Reshaping a minibinder against a bacterial sulfurtransferase

The starting design is a helical minibinder of 91 residues that rests its helices 2 and 5 against a sulfurtransferase from Gammaproteobacteria. All structures and outcomes here are computed rather than measured, with effects on binding predicted from modelled interfaces.

Target sequence: MLNSPFSTIVSPQQLQQLLAQNASQCCLLDCRFSLADKGYGRRLYGEGHIAGAHYLDLDDDLASPVAPGTGRHPLPDMDALMARLRACGIDAARQVVVYDDCGGAMAARAWWLLRGLGLASVAVLDGGIGAWVAEGGALNAEIPVAAESSWQGEWSATGVLDSTAVEENLLSDQLILVDARSAERFRGEQEPIDPVAGHVPGALNRPLGDNLQQGRFKNPQQLKDEWNSLLGGRNANLVVHMCGSGITACHNLLSMQIAGLDGAELYPGSWSEWIQDPLRPVATGPA

Starting binder sequence: MARTFYERLRRRANEREARLIGKAAERFFGSPEEFEAFGRILEERLEGDVDELLEDFRRFWRERGRQFESNNEEELVKYMIRLLLRVFRRR

Computed backbone of the complex, before any changes:
Amino acid sequence: MLNSPFSTIVSPQQLQQLLAQNASQCCLLDCRFSLADKGYGRRLYGEGHIAGAHYLDLDDDLASPVAPGTGRHPLPDMDALMARLRACGIDAARQVVVYDDCGGAMAARAWWLLRGLGLASVAVLDGGIGAWVAEGGALNAEIPVAAESSWQGEWSATGVLDSTAVEENLLSDQLILVDARSAERFRGEQEPIDPVAGHVPGALNRPLGDNLQQGRFKNPQQLKDEWNSLLGGRNANLVVHMCGSGITACHNLLSMQIAGLDGAELYPGSWSEWIQDPLRPVATGPA
Amino acid sequence: MARTFYERLRRRANEREARLIGKAAERFFGSPEEFEAFGRILEERLEGDVDELLEDFRRFWRERGRQFESNNEEELVKYMIRLLLRVFRRR
């Protein structure tokens, strides 16, 4: 019976309307996180969150531990993630809304993972918890208790490339690697996080901040025009997104989906994995 | 008893290395004979560093009317050289 209208982004006003009509039709996930302070998201969640929201931790729920040769945020154990989502009451018939406080940079990782598990009605709250509050949305500190759902998902790895595939692409040049890191990191001018500066040779750069205007996603037509300009008329399904560790690349994936540009893939290992093998080439300067 | 550079390469390289080197050979050489010729130069200079072999490659291309058109292309040739050195230096 239920049609869930949102598969990319949802506004605070739209979310208020959904909750007012039937709050039991929505599952909310708080994805606030800081790389510099691992307790940040849980602390802010405890101080206040959108009523009914469960907390998902980037490191504990949306990634797995670093291992030799991996990037800094390997994909999670999918059985464990599915169990966590069922415990949050996630059901394919309900609208899932994920949010953060950083323009969707963290929430987009959850969005991408949940869609990869087969959930279609997953949207990022446009403008995050800040826009929610600014538009009169309520917060509380109550930790919700959900009835565990019986939902069964299945992970699809068809949209995922590993470092071997990216290395082969260096020479075949059939895919378009797009790096979501800042221009300064891409050019090799500033590298505060990783021990090697630069980018994968042949990659294009679209910093995730270019997807936003005043903390909200640009409209679909503007995003489409900007993506088409960057790609030079090449098809979006040739695109492979990356960043430092596979988190903010999901923001570029989401922005393409908002633009109606389908079929792009993710290189989850990203720059942090690429540099683990000194044999792999490094470029500096502009694309 | 491998007679060609390519046969010696195939005996030493694992499947991943063979695929990458094969793609590089297709990209940077006009024929299997050219790849063979450069491969023999590389084998005689396995103790040389990547920059020395890059200069050998630059000369090899120049003799055939080619030169690097970008820093990106130069980095990809260095990558090929590093792959080949890894394969032939392995005990």

Binder helix 2 lies along a target helix. The binder's Arg16 and Arg19 form salt bridges with the target's Glu167 and Glu168, while binder residues Lys23, Ala24 and Arg27 gather around the target's Leu171. From binder helix 5, Asn72, Leu76 and Tyr79 reach a neighboring target surface that includes Leu170, Pro201, Leu279 and Pro281. Each variant is compared with the parent sequence, meaning the best design so far, and its substitutions are kept only if it comes out ahead.

What happens with L76H, which puts histidine in place of a leucine on helix 5?

Result: The variant comes out far behind in the prediction. Leu76 rests against the target's Leu170, whereas the histidine version cannot be placed reliably on the target. A bulky, polar ring is probably a poor partner for this greasy patch.

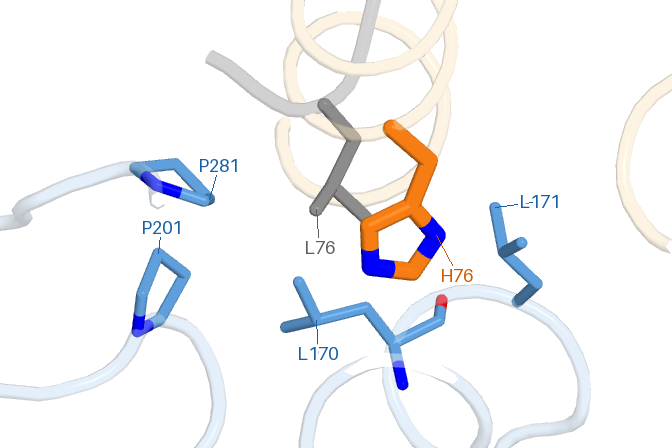
L76H, with the old side chain in gray, the new one in orange, and target residues Leu170, Leu171, Pro201 and Pro281 in blue. The close-ups each come from a single predicted structure, whose polar contacts are dashed; only those that persist from model to model count as bonds in the text.

How does E75Q fare, turning an acid on helix 5 into a neutral amide?

Result: It comes out ahead and becomes the parent sequence. Glu75 only grazes the target's Pro281 and Val282, while Gln75 settles against Val282 and Ala283. On helix 2, Arg16 and Arg27 gain salt bridges to the target's Glu168 and Asp173. The benefit may come from how this particular binder seats as a whole, more than from the amide itself.

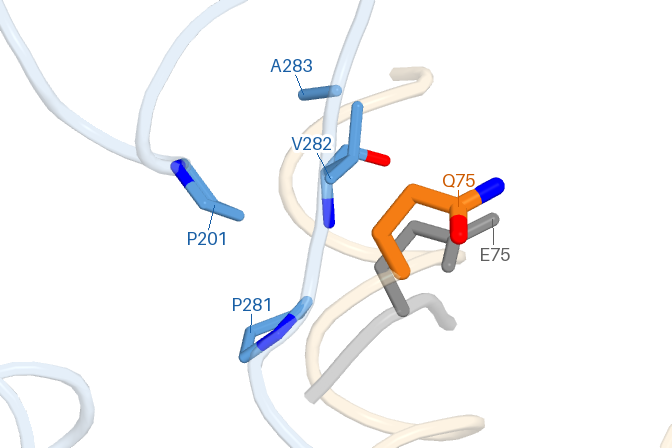
E75Q beside target residues Pro201, Pro281, Val282 and Ala283.

What does N71Y do by bringing an aromatic ring to helix 5?

Result: The prediction puts it behind. Asn71 forms a hydrogen bond to the target backbone at Thr284, and tyrosine instead leans on Ala283. The newly gained salt bridges on helix 2 also disappear, suggesting that the bulky ring shifts the binder.

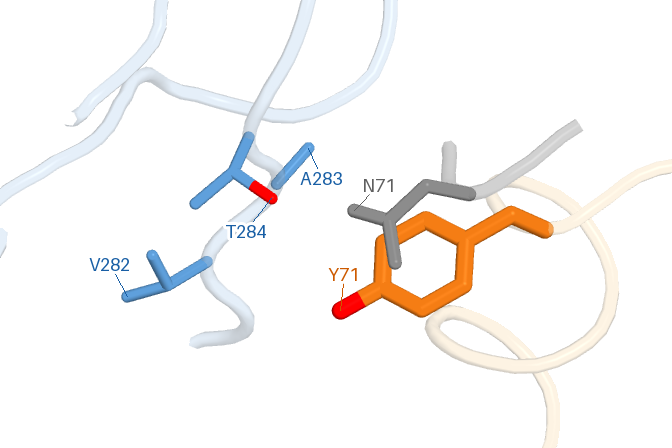
N71Y with target residues Val282, Ala283 and Thr284.

Does R27K, an exchange of positive side chains on helix 2, make a difference?

Result: It comes out about level, so the parent sequence stands. Lysine keeps contact with the target's Leu171 but lacks arginine's salt bridge to Asp173 and hydrogen bond to the Leu170 backbone. Those polar links seem to add little.

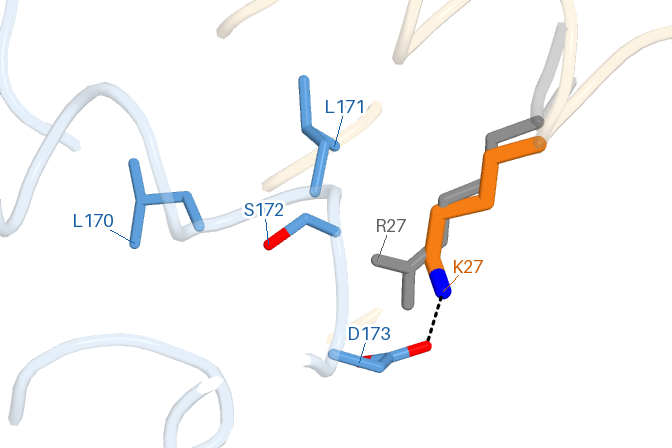
R27K near target residues Leu170, Leu171, Ser172 and Asp173.

How about L76F, which trades leucine for a larger hydrophobic side chain?

Result: This variant falls far behind in the prediction. In the parent sequence, Leu76 nestles among the target's Leu170, Leu171 and Pro201, but phenylalanine reaches only Leu170. The binder's Phe28 also loses touch with Leu171. The rigid ring is likely too large for the space.

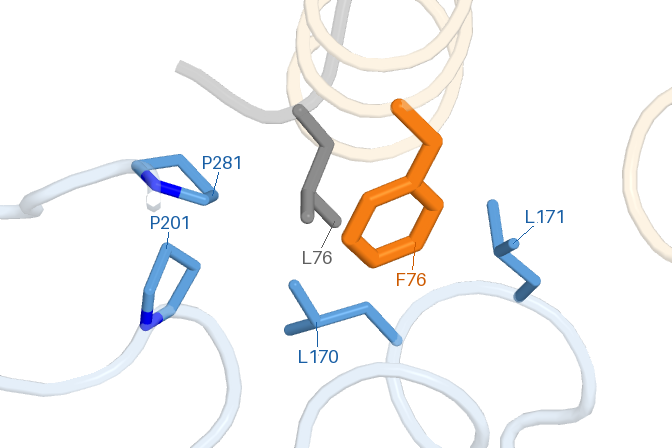
L76F among target residues Leu170, Leu171, Pro201 and Pro281.

What follows from R16N, which makes a long, charged side chain on helix 2 short and neutral?

Result: The design comes out behind. Arg16 lies against the target's Thr164 and pairs with Glu167 and Glu168, while asparagine merely brushes Thr164. This acidic stretch appears to reward reach and positive charge, and a new salt bridge from the binder's Arg86 to the target's Asp277 does not make up the difference.

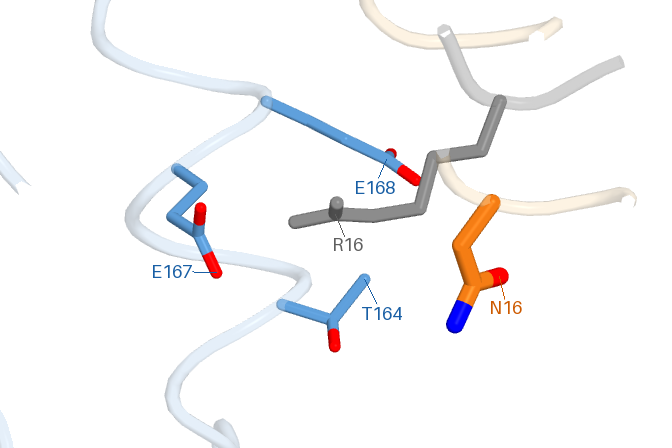
R16N facing target residues Thr164, Glu167 and Glu168.

Does L20I, which moves a side-chain branch closer to the backbone of helix 2, change anything?

Result: The prediction is roughly a tie, and leucine stays. Either isomer sits against the target's Glu168, so the position seems to tolerate both shapes, even though nearby binder contacts with Leu171 loosen.

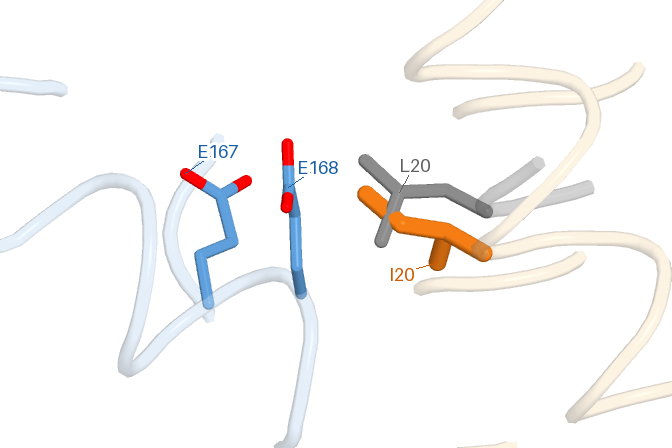
L20I next to target residues Glu167 and Glu168.

What is the effect of N72D, which turns an amide on helix 5 into an acid?

Result: It comes out ahead in the prediction and joins E75Q in the parent sequence. Like asparagine, aspartate forms hydrogen bonds to the target's His199 and the Gly202 backbone, and touches Pro201. It also fits more closely against His199 and Ala283. A carboxylate is a strong hydrogen bond acceptor, which may suit these loop donors without adding bulk.

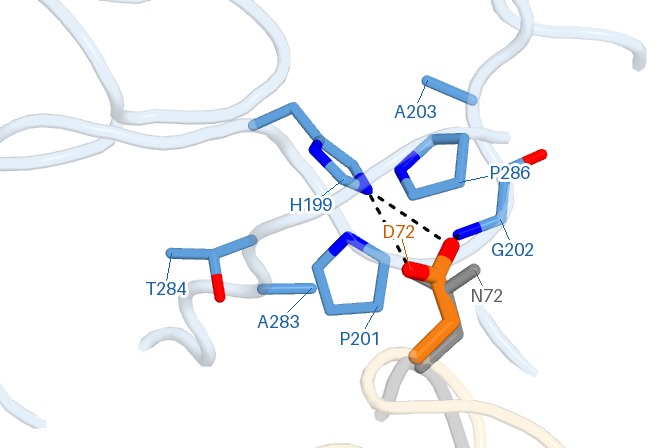
N72D with target residues including His199, Pro201, Gly202 and Ala283.

How does K23L+R27K+L76V fare, altering both contact helices at once?

Result: The combination comes out ahead, and all three substitutions pass into the parent sequence. Lys23 only skims the target's Leu171 and Ser172, whereas Leu23 lies against both and against Glu168. Arg27 has by now also drifted to the margin, while Lys27 meets the target's Leu171 and pairs with Asp173. The smaller Val76 keeps the target's Leu170 and Pro201 but gives up Leu171, which the binder's Leu20 now reaches. Better nonpolar coverage of the target helix is a plausible explanation, though no single substitution can be credited.

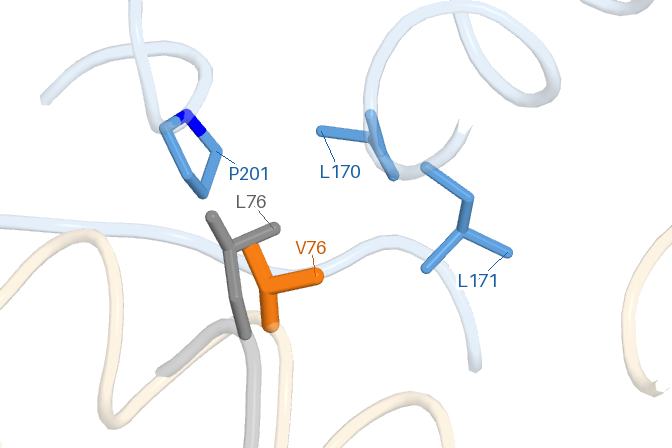
L76V with target residues Leu170, Leu171 and Pro201.

What does R86I do, replacing a charge with a hydrophobic group toward the end of helix 5?

Result: It comes out about even and is not kept. Isoleucine makes fuller contact with the target's Leu279 than arginine does, but extra packing at this edge apparently counts for little.

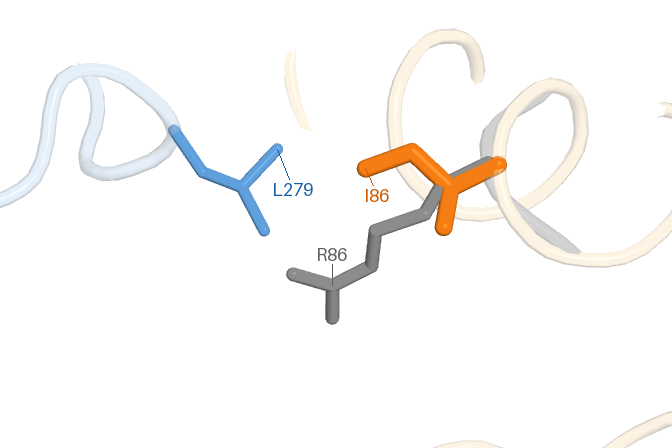
R86I beside target residue Leu279.

What happens when K27D+Q75E+R82E places acids on both helices?

Result: The prediction leaves this variant far behind. Asp27 still touches the target's Leu171 but loses the salt bridge to Asp173. Glu75 keeps the target's Ala283 and lets go of Val282, and Glu82 loses the contact that arginine makes with the target's Leu279. Adding so much negative charge opposite an acidic surface probably causes repulsion, although this variant cannot show how the cost is shared.

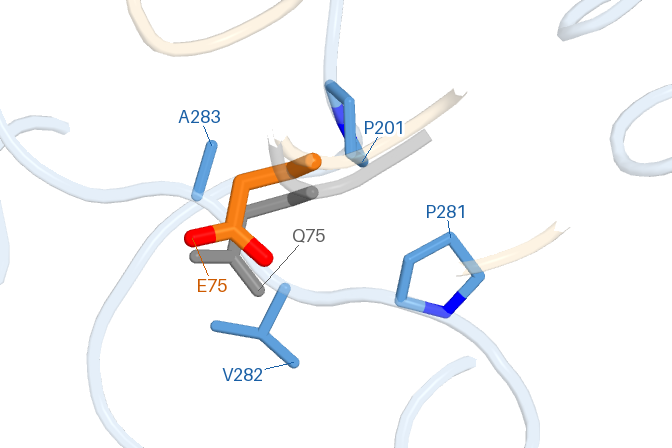
Q75E near target residues Pro201, Pro281, Val282 and Ala283.

What is the effect of Y79F, which takes the hydroxyl off an aromatic ring on helix 5?

Result: The two designs come out about level, and tyrosine stays. Phenylalanine cannot form tyrosine's hydrogen bond to the target's Glu167, but it covers the same Leu170, Leu171, Leu279 and Pro281. The ring seems to matter more than the hydroxyl.

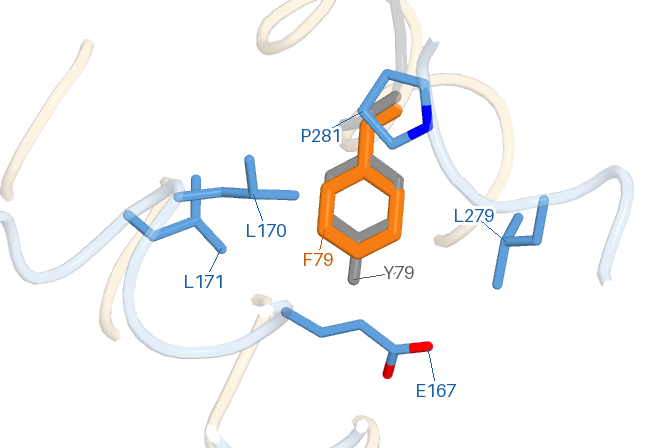
Y79F among target residues Glu167, Leu170, Leu171, Leu279 and Pro281.

How does Q75E fare alone?

Result: It comes out roughly even with the parent sequence, which retains glutamine. Both side chains lie against the target's Val282 and Ala283. Glutamine's earlier advantage therefore seems to depend on the surrounding sequence, and this substitution alone does not explain the setback of the acidic combination.

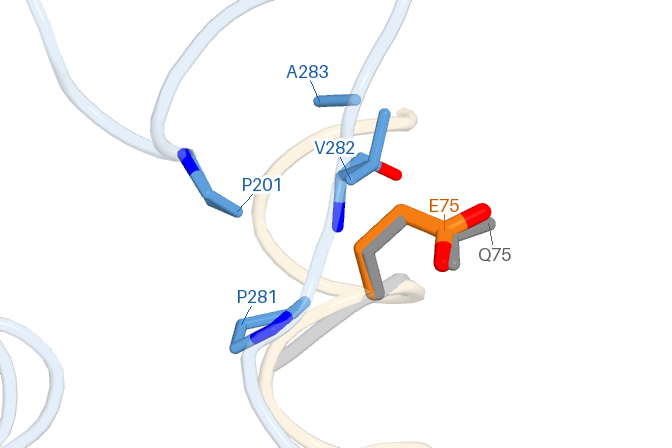
Q75E with target residues Pro201, Pro281, Val282 and Ala283.

What about K27N, which puts a neutral amide on helix 2?

Result: Neither design pulls ahead in the prediction, so lysine remains. Asparagine exchanges the salt bridge with the target's Asp173 for a hydrogen bond to the Leu171 backbone. A positive charge appears to be optional here.

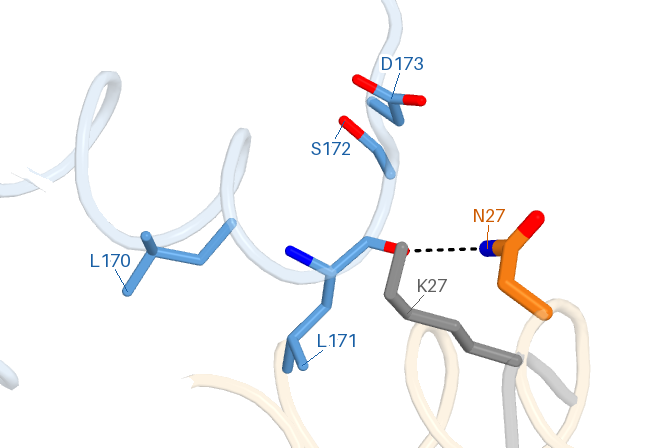
K27N beside target residues Leu170, Leu171, Ser172 and Asp173.

What follows from T4R, which adds a positive charge to a loop near the start of the binder?

Result: The prediction is essentially unchanged, and the substitution is dropped. Neither threonine nor arginine makes lasting contact with the target, which probably explains the tie.

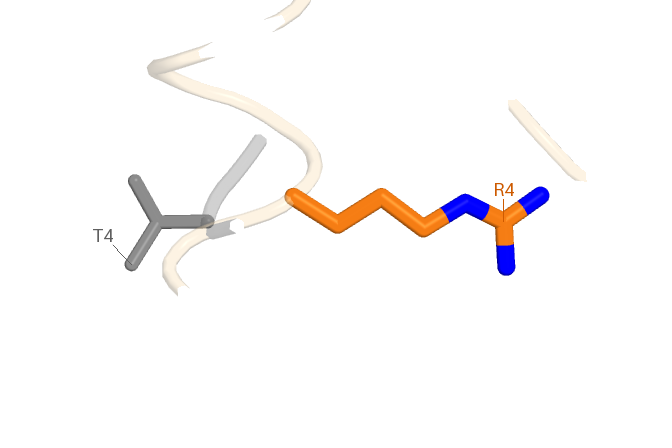
T4R, with no target residue near enough to be drawn.

How does D72R fare, swapping a short acid on helix 5 for a long, basic side chain?

Result: It comes out far behind in the prediction. Arginine finds a salt bridge with the target's Asp173 and touches Pro201 and Gly202, but it gives up aspartate's hydrogen bonds to His199 and the Gly202 backbone. The binder's Leu20 also parts from the target's Leu171. This loop probably suits a compact hydrogen bond acceptor, a role that asparagine and aspartate can fill and arginine cannot.

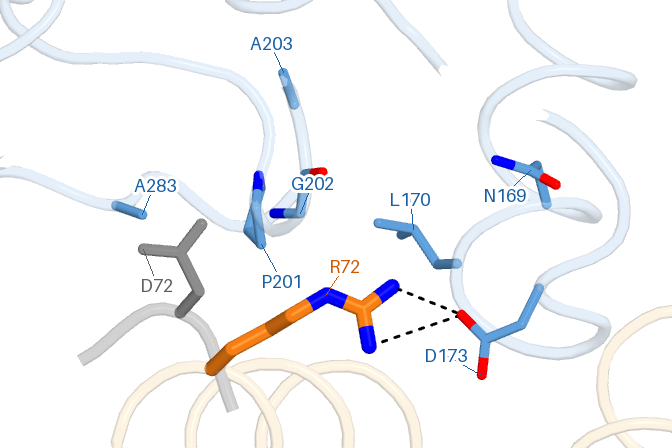
D72R with target residues including Asp173, Pro201, Gly202 and Ala283.

What does N71L do, replacing an amide on helix 5 with a nonpolar side chain of similar size?

Result: It comes out about level, so asparagine is retained. Leucine loses the hydrogen bond to the target's Thr284 backbone and finds no stable contact in its place. That bond seems dispensable, which suggests that tyrosine's earlier setback here owes more to its bulk.

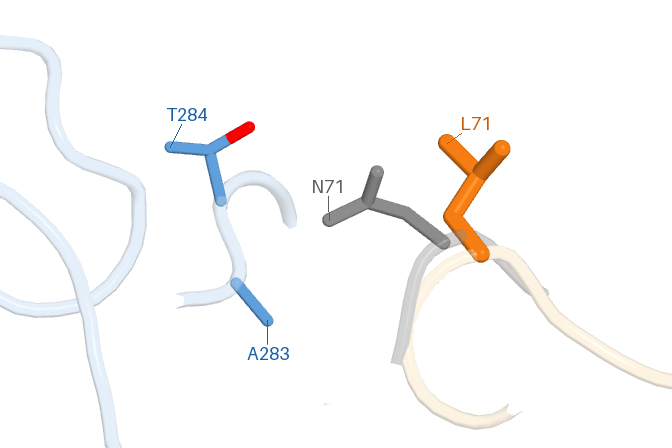
N71L near target residues Ala283 and Thr284.

The best design overall carries K23L+R27K+N72D+E75Q+L76V. It comes out far ahead of the starting design in the prediction, and its interface is modelled with confidence.

Final binder sequence: MARTFYERLRRRANEREARLIGLAAEKFFGSPEEFEAFGRILEERLEGDVDELLEDFRRFWRERGRQFESNDEEQVVKYMIRLLLRVFRRR

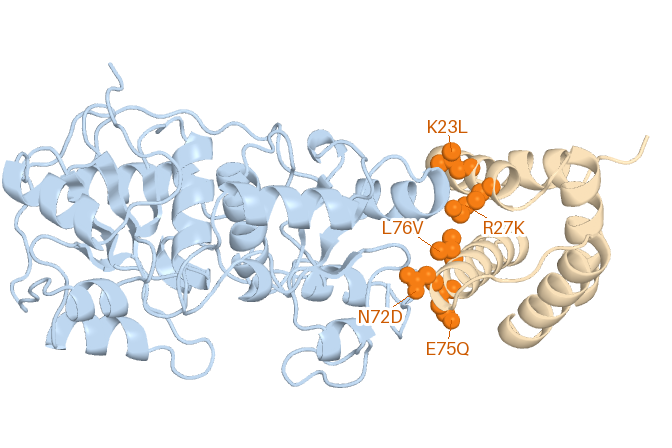
The final complex, with the target in pale blue, the binder in pale orange, and the side chains that differ from the start as orange spheres.

Against this target, the predictions favor a nonpolar center with well-matched polar groups on either side. Binder position 76 does best with a modest aliphatic side chain, valine or leucine, against the target's Leu170 and Pro201. Beside it, tyrosine or phenylalanine at 79 covers the target's Leu170, Leu171, Leu279 and Pro281. Position 72 calls for a short hydrogen bond acceptor, preferably aspartate, facing the target's His199 and Gly202, and position 16 for a long, positive side chain that reaches the target's Glu167. Leucine at 23 belongs to the best design, though it is never tried alone, and glutamine at 75 helps in one setting and ties in another.

The predictions leave some freedom at binder positions 4, 20, 27 and 86. They weigh against rings at 76, tyrosine at 71, arginine at 72, a short neutral residue at 16, and several added acids at once opposite this already acidic site.